# Reading an antibody interface with a NikR nickel-binding domain protein

The target is a bacterial protein containing the nickel-binding C-terminal domain of transcription factor NikR: MEERAVGVIAIIIRDRSETANLVNETLAPFADMIIGRMGLPYHERNLNLITLMVDATTDRIGALTGKIGMIEGVTVKSTLAKL

The starting binder is an antibody Fv: VH: EVQLVESGGGLVQPGGSLRLSCAASGFTLSDAAMNWVRQAPGKGLEWVGEILPSEYTSTTHYAESVKGRFTISRDDSKNSLYLQMNSLKTEDTAVYYCARLVYPVPDSEKYPQPKAPWGQGTTVTVSS VL: DIVMTQTPLSLSVTPGQPASISCKSSQSLDQSGQPTNLNWVLQKPGQSPQRLIYEVSNRDSGVPDRFSGSGSGTDFTLKISRVEAEDVGVYYCMQLGLGATFGQGTKLEIK

Predicted structure:
Amino acid sequence: MEERAVGVIAIIIRDRSETANLVNETLAPFADMIIGRMGLPYHERNLNLITLMVDATTDRIGALTGKIGMIEGVTVKSTLAKL
Amino acid sequence: EVQLVESGGGLVQPGGSLRLSCAASGFTLSDAAMNWVRQAPGKGLEWVGEILPSEYTSTTHYAESVKGRFTISRDDSKNSLYLQMNSLKTEDTAVYYCARLVYPVPDSEKYPQPKAPWGQGTTVTVSS
Amino acid sequence: DIVMTQTPLSLSVTPGQPASISCKSSQSLDQSGQPTNLNWVLQKPGQSPQRLIYEVSNRDSGVPDRFSGSGSGTDFTLKISRVEAEDVGVYYCMQLGLGATFGQGTKLEIK
Repeated sequence: MEERAVGVIAIIIRDRSETANLVNETLAPFADMIIGRMGLPYHERNLNLITLMVDATTDRIGALTGKIGMIEGVTVKSTLAKL
Repeated sequence: EVQLVESGGGLVQPGGSLRLSCAASGFTLSDAAMNWVRQAPGKGLEWVGEILPSEYTSTTHYAESVKGRFTISRDDSKNSLYLQMNSLKTEDTAVYYCARLVYPVPDSEKYPQPKAPWGQGTTVTVSS
Repeated sequence: DIVMTQTPLSLSVTPGQPASISCKSSQSLDQSGQPTNLNWVLQKPGQSPQRLIYEVSNRDSGVPDRFSGSGSGTDFTLKISRVEAEDVGVYYCMQLGLGATFGQGTKLEIK
């Protein structure tokens, strides 16, 4: 039985546009599970902030967050509600 | 019951082609990161490639040793994974496994770790 | 690519004695906000591989508590507190991230 969750994924990108580009490229295959997205370049602290709203199985969410989390300079956290 | 069953192995000549199949039961393939892993006779495990979980895209990644020659695909209606192998070389001789390799979800204590099945393997022999 | 290096490659152990297998990665597997996806896989003679340990230290279902995993960064260890005859096989560490890579394997034999 596949466990499904709805939730929010916070992505904090330190530093550079090349890191942000890699994050966006890594997110592209997961577009079908992303039901909302907000991004904020926060120049004062040299950060890019991305919030994703997702609806997917926990396995698909794990694949997304696991691949993003391997990128240097990136922090990923999520808050999920089990349905 | 979660299960993976490979088929399609056999003897082929160098330069030939072969298509392996992997039938899954007990879970939905498109929700999982699926992988092919091979093991040459008397050797260790070698990752071949992956297909990412997605309903609409077929994003794949490959080991350098097979890039351009091997293609992973998925047929969601049959819940089946495929490995198309072209331009086969003798060094491609191996047992080929399909496997679900699991990415942990943050806060794994709230969510059970999914099973990570491996198939029984199918043997590919590339020989003159 | 991340290279995984196991030591030793072969291990011969008297039943009841402990065993320890080291796995080193070519770069840190630590993730900020995420569990480390370092796994141990066992392939018993004549069988398919099977997951033994996930997320560095968690035993998969049905794995006896004599198996324990630990580590962080680039250094990981699998320990068997008391080796039994059923533990024979080849043990692989495996990282899963942007792709997957396996260590060379450690063959465990009973002396």

The site centres on the target's helical stretch from Thr58 to Met70, flanked by Pro29, Phe30 and Asp32, by Glu2, and by a strand running from Val76 to Lys82. Numbering is sequential along each chain and follows no antibody scheme.

Nothing here is measured: structures and outcomes alike are computational predictions. Each trial makes one or more swaps in the incumbent, the best design so far.

## The heavy-chain loops

Is heavy-chain E55P predicted to be an improvement on the starting design? Yes, and it is carried forward. Glu55, in CDR-H2, forms a salt bridge with target Arg60 but also sits near the negative charge of target Asp32. Proline only grazes both, so relief from repulsion or a stiffer loop may outweigh the lost bridge.

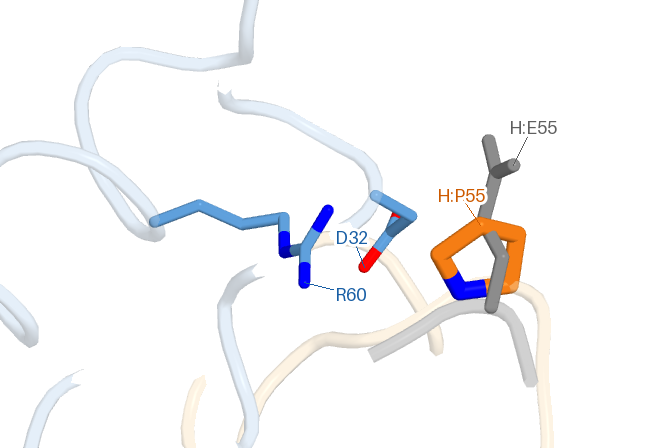
Heavy-chain E55P, with the old side chain in gray, the new one in orange, and target Asp32 and Arg60 in blue. Here and below, any dashes link polar atoms that lie close in one sampled model; the text counts only contacts that most of the models share.

Does heavy-chain Y111F improve predicted binding? Yes, and the swap stays. In CDR-H3, Tyr111 rests against target Thr58, Leu80 and Lys82 and hydrogen-bonds to the strand's backbone. Phenylalanine gives up those bonds, keeps the packing and adds target Ala5, suggesting that this patch prefers a nonpolar ring.

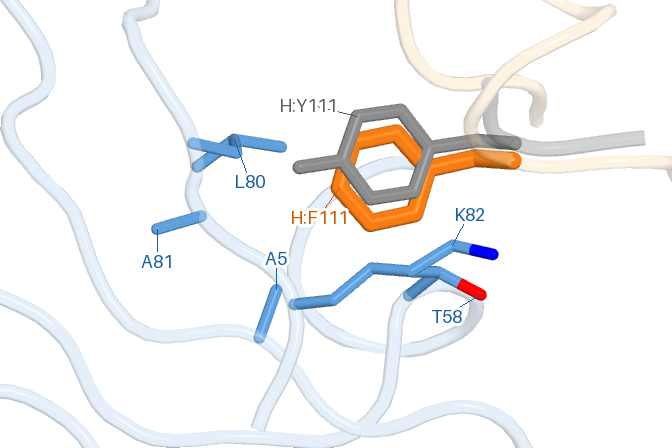
Heavy-chain Y111F among target Ala5, Thr58, Leu80, Ala81 and Lys82.

Does heavy-chain T59I make the modelled association less stable? Yes, so threonine stays. Thr59 in CDR-H2 lies against target Pro29, and isoleucine reaches target Phe30 as well. The added packing does not explain the loss.

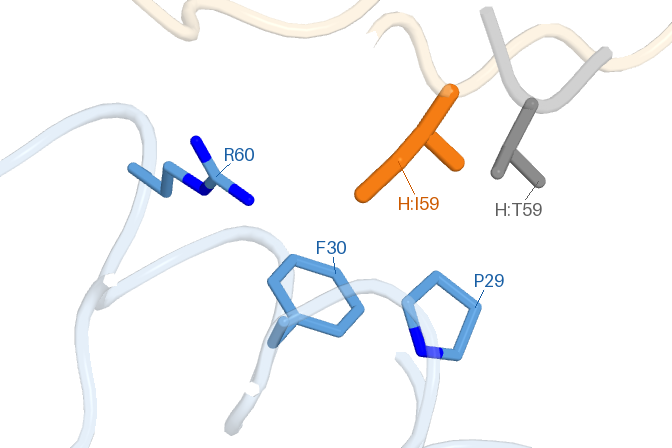
Heavy-chain T59I beside target Pro29, Phe30 and Arg60.

## The central helix and its flanks

Do heavy-chain P53A and light-chain S32P compromise predicted binding? No, they improve it, and both join the incumbent. Heavy-chain Ala53 keeps proline's packing and backbone hydrogen bond with target Arg60 while releasing target Asp59 and Ala63. Light-chain position 32 only brushes the target before and after. New hydrogen bonds link heavy-chain Ala33 to target Asp59 and light-chain Gln34 to target Ser78. The loops may settle better, but neither swap can be credited alone.

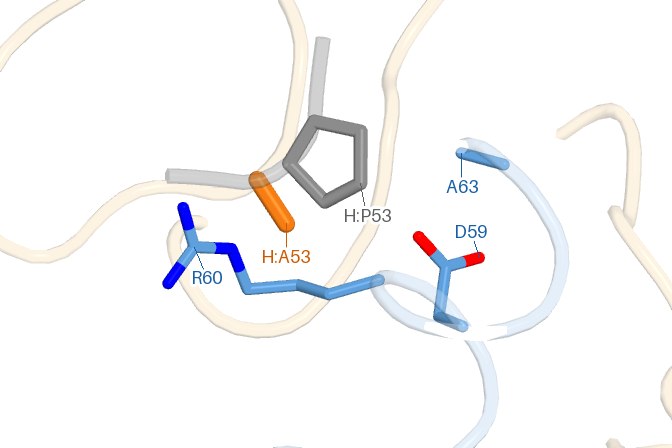
Heavy-chain P53A beside target Asp59, Arg60 and Ala63.

How do heavy-chain D31Y and Y103M, with light-chain L98Q, alter recognition? Predicted recognition worsens greatly. In the incumbent, heavy-chain Asp31 touches target Glu2, while heavy-chain Tyr103 lies over target Gly62 and Ala63 and joins light-chain Leu98 in holding target Lys67. The variant cannot be placed reliably, so its contacts are unknown. Losing a flat ring over small helix residues is one possible cause.

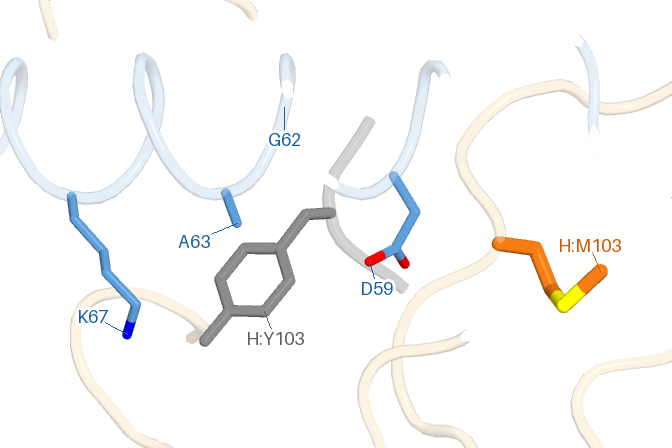
Heavy-chain Y103M laid onto the incumbent's pose, near target Asp59, Gly62, Ala63 and Lys67.

Is the effect of light-chain P32L on computed affinity positive, negative, or null? Negative, so proline remains. Proline skims target Val76, and leucine skims Thr75 too. Such faint contacts explain little, though proline may help by restraining CDR-L1.

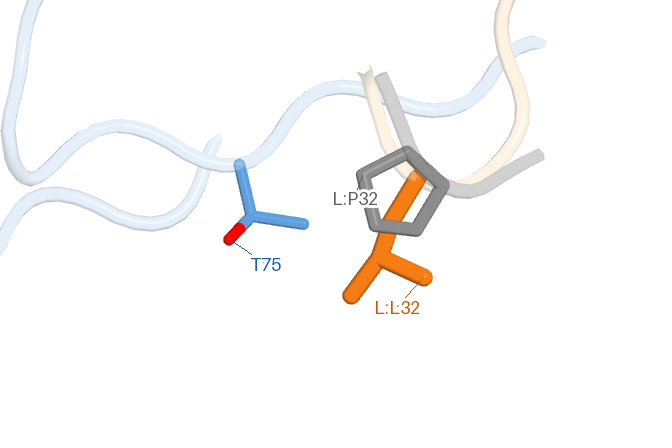
Light-chain P32L near target Thr75.

## CDR-H3 and the light-chain loops

Is a variant with heavy-chain V105T and F111P and light-chain G33L predicted to improve on the incumbent? No, it is a large step backward. Heavy-chain Val105 nestles against target Thr58, Ile61 and Leu80, sharing a patch with heavy-chain Phe111. Neither replacement keeps a lasting contact, and the binder shifts. Light-chain Leu33 gains packing against target Thr75 and Lys77, apparently too little to compensate.

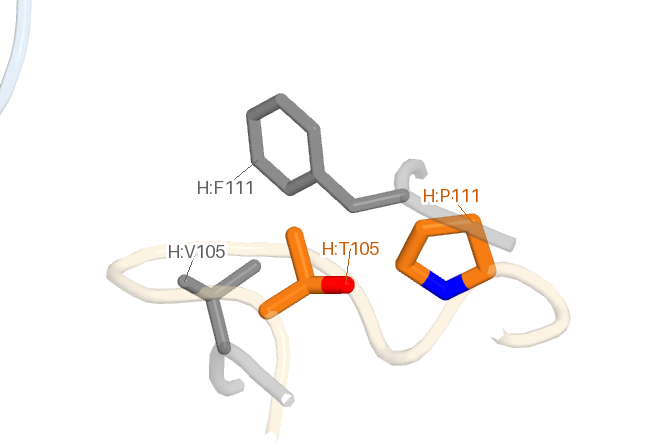
Heavy-chain F111P and V105T, with the old binder laid onto the new pose.

Do heavy-chain R100Y and light-chain G97W improve modelled binding? No, they make it far worse. Heavy-chain Arg100 forms salt bridges with target Glu2 and Asp59. Tyrosine hydrogen-bonds to both but offers no positive charge. The tryptophan adds packing against target Gly66, Lys67 and Met70, while light-chain Gln34 loses strand contacts. Lost charge pairing, added bulk or both could be responsible.

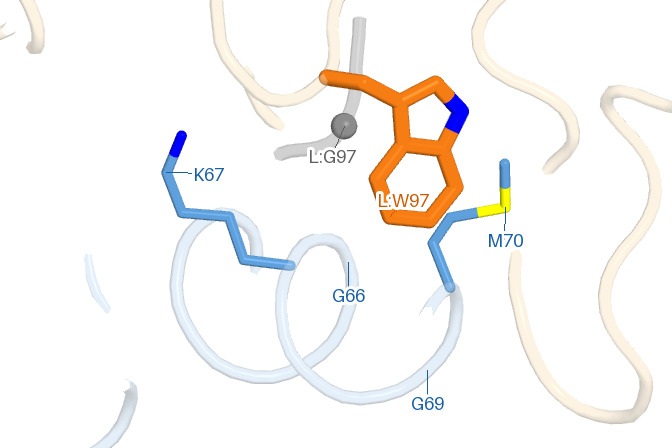
Light-chain G97W beside target Gly66, Lys67, Gly69 and Met70.

Do heavy-chain K110W and light-chain G99W make the association less stable? No, predicted stability is about the same, and the incumbent stands. Heavy-chain Lys110 hydrogen-bonds with target Leu80 and Lys82, whereas tryptophan merely grazes Lys82. Light-chain position 99 loses its faint contact with target Lys67. Those contacts seem dispensable, unless the changes offset each other.

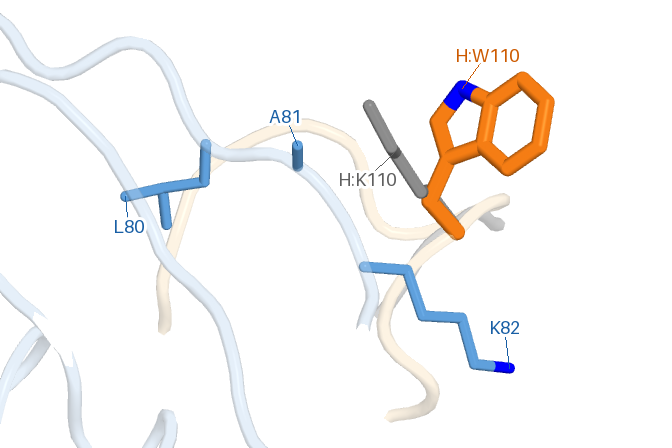
Heavy-chain K110W beside target Leu80, Ala81 and Lys82.

Do heavy-chain V105M and F111V, with light-chain Q27M, compromise predicted binding? Yes, severely. Heavy-chain Met105 keeps valine's partners and adds target Lys82, but heavy-chain Val111 retains only a trace of contact with that lysine. Light-chain position 27 stays at the fringe of target Met70. The missing ring is a likely cause, though this trial does not isolate it.

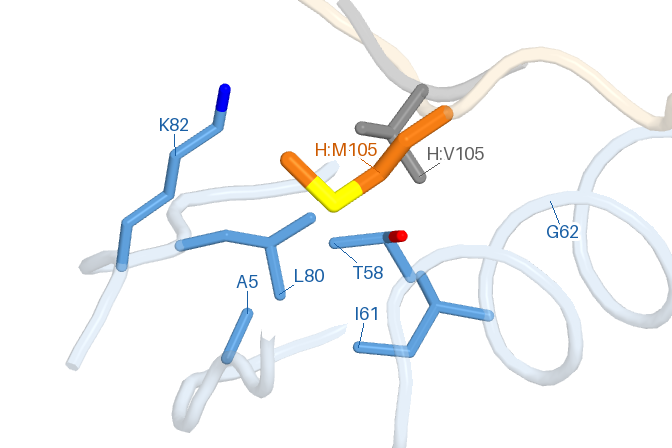
Heavy-chain V105M among target Ala5, Thr58, Ile61, Leu80 and Lys82.

## Between the helix and the strand

How do heavy-chain D31N and Y103H alter the way the binder recognises the target? Computed recognition becomes far worse. Asparagine removes a charge near target Glu2, and histidine offers a smaller, more polar ring where tyrosine spans target Gly62, Ala63 and Lys67. No dependable bound arrangement emerges, so contacts cannot separate the two effects.

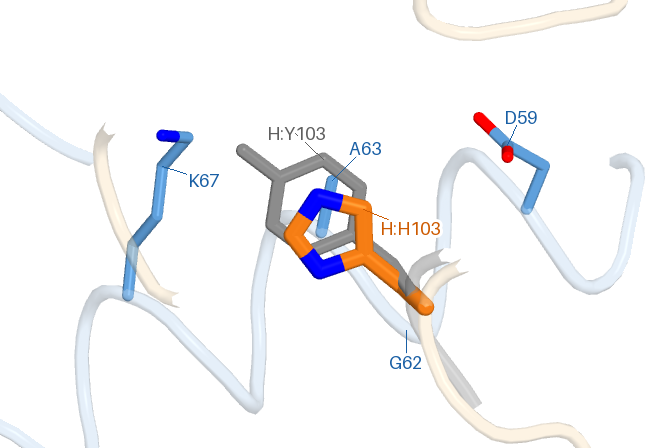
Heavy-chain Y103H laid onto the incumbent's pose, near target Asp59, Gly62, Ala63 and Lys67.

Is the expected effect of heavy-chain V105S on affinity positive, negative, or null? Strongly negative. Valine's branched hydrocarbon meets target Thr58, Ile61 and Leu80, and the smaller, polar serine holds none of them. As a lone swap, this is good evidence that nonpolar packing here matters.

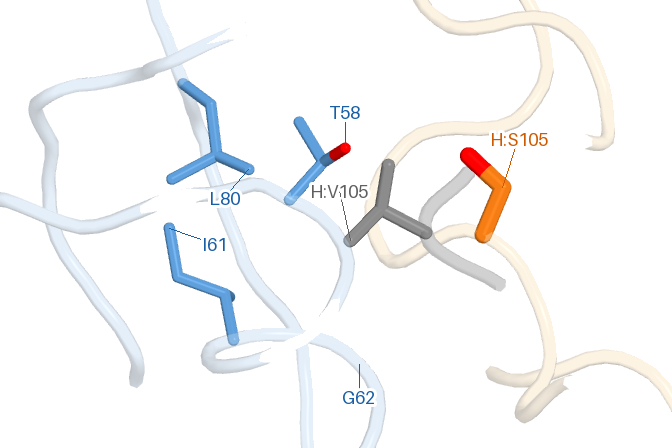
Heavy-chain V105S near target Thr58, Ile61, Gly62 and Leu80.

Is heavy-chain F111L predicted to be an improvement on the incumbent? No, it is a long step backward. Leucine keeps target Lys82 but loses Ala5, Thr58 and Leu80, and neighbouring heavy-chain Lys110 loses contacts too. Being hydrophobic is apparently insufficient without the reach and flat face of a ring.

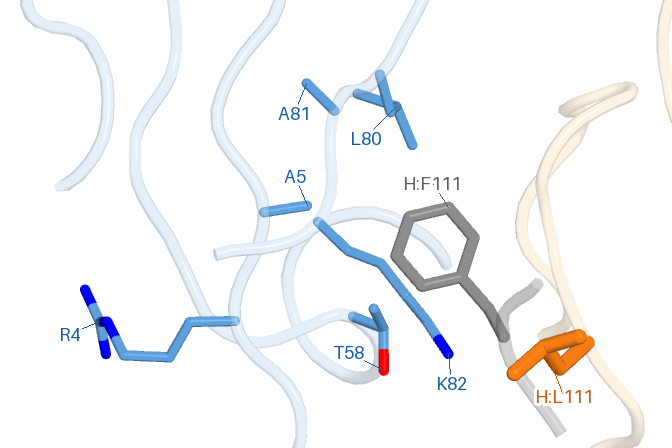
Heavy-chain F111L near target Ala5, Thr58, Leu80 and Lys82.

Do heavy-chain D31H, R100H and V105W improve computed binding? No, they make it much worse. On the binder, His31 still touches target Glu2, while His100 trades both salt bridges for a hydrogen bond to target Asp59 and contact with target Met1. Heavy-chain Trp105 leaves target Ile61 and Leu80 and lies along Thr58, Asp59 and Gly62, perhaps being too large for valine's niche. The blame cannot be divided among the swaps.

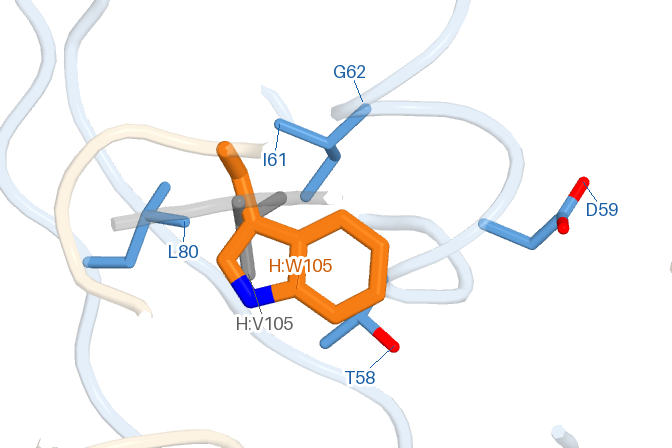
Heavy-chain V105W with target Thr58, Asp59, Ile61, Gly62 and Leu80.

## The periphery and the charged contacts

Do heavy-chain P104A and K115E, with light-chain N58K, make the modelled association less stable? No, it becomes more stable, and all three are carried forward. Heavy-chain position 104 only brushes the target helix with either residue, and the other two positions make no persistent contact. Elsewhere, heavy-chain Tyr103 gains target Gly66, heavy-chain Phe111 gains target Ala81, and light-chain Leu98 gains target Ile71, although some hydrogen bonds and other packing disappear. The benefit may be indirect and cannot be assigned to one swap.

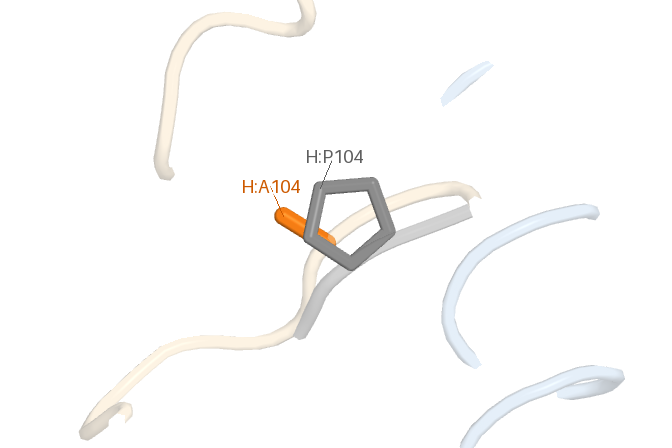
A close view of heavy-chain P104A.

Do heavy-chain D31L and light-chain G97Q and L98Y compromise predicted binding? Yes, badly. In the incumbent, heavy-chain Asp31 meets target Glu2, light-chain Gly97 skims the helix, and light-chain Leu98 rests against target Lys67 and Ile71. Larger CDR-L3 side chains might crowd that helix, but the variant's placement is too uncertain to tell.

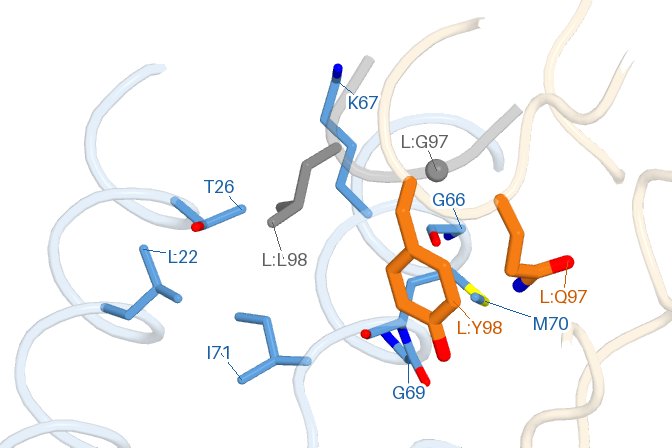
Light-chain L98Y and G97Q laid onto the incumbent's pose, near target Gly66, Lys67, Met70 and Ile71.

How does heavy-chain R100D alter recognition? It is predicted to worsen sharply. The salt bridges to target Glu2 and Asp59 vanish, and a negative charge now sits near Asp59. Heavy-chain Val105 also loses target Ile61 and Leu80, suggesting that repulsion disturbs packing further along the loop.

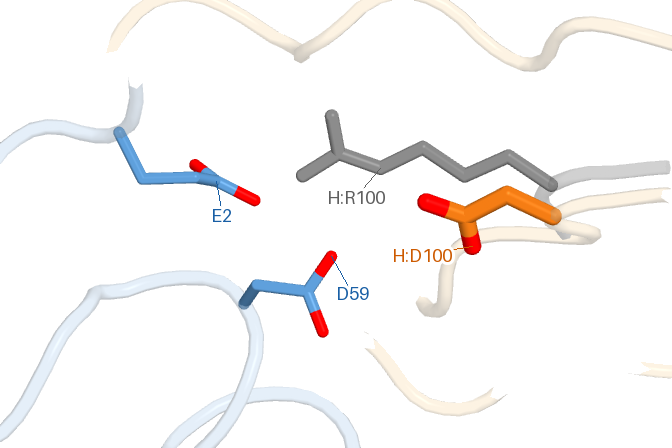
Heavy-chain R100D beside target Glu2 and Asp59.

## The whole interface

The best design overall carries heavy-chain P53A, E55P, P104A, Y111F and K115E with light-chain S32P and N58K. It is predicted to bind far better than the start, and its interface is modelled with confidence.

Its sequence is: VH: EVQLVESGGGLVQPGGSLRLSCAASGFTLSDAAMNWVRQAPGKGLEWVGEILASPYTSTTHYAESVKGRFTISRDDSKNSLYLQMNSLKTEDTAVYYCARLVYAVPDSEKFPQPEAPWGQGTTVTVSS VL: DIVMTQTPLSLSVTPGQPASISCKSSQSLDQPGQPTNLNWVLQKPGQSPQRLIYEVSKRDSGVPDRFSGSGSGTDFTLKISRVEAEDVGVYYCMQLGLGATFGQGTKLEIK

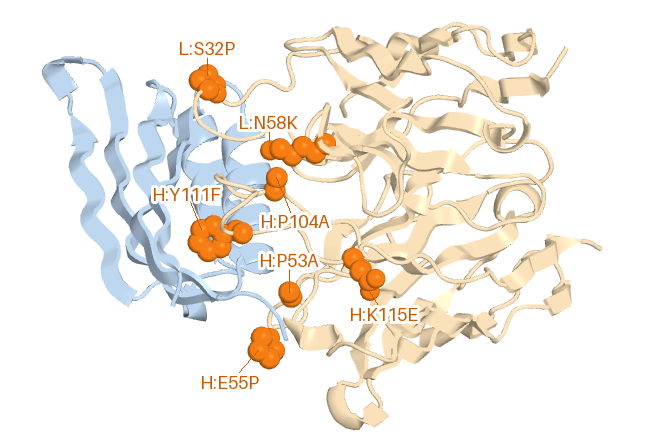
The final complex, with the target in pale blue, the binder in pale orange, and side chains that differ from the start as orange spheres.

The predictions favor a binder anchored by heavy-chain CDR-H3. They call for arginine at 100 to pair with target Glu2 and Asp59, a compact nonpolar residue such as valine at 105 against target Thr58, Ile61 and Leu80, and phenylalanine at 111 reaching from target Thr58 to Ala5 and Leu80.

They also favor keeping heavy-chain Tyr103 and light-chain Leu98 around target Lys67, though every variant testing these also changes heavy-chain Asp31, so their separate roles are uncertain. At the edges, proline is preferred to glutamate at heavy-chain 55, near target Asp32, and to leucine at light-chain 32.

The changes to avoid, by these predictions, are an acid facing target Asp59, a small polar residue at heavy-chain 105, and loss of the ring at heavy-chain 111. A bulkier side chain that touches more of the target is no assurance of better predicted binding.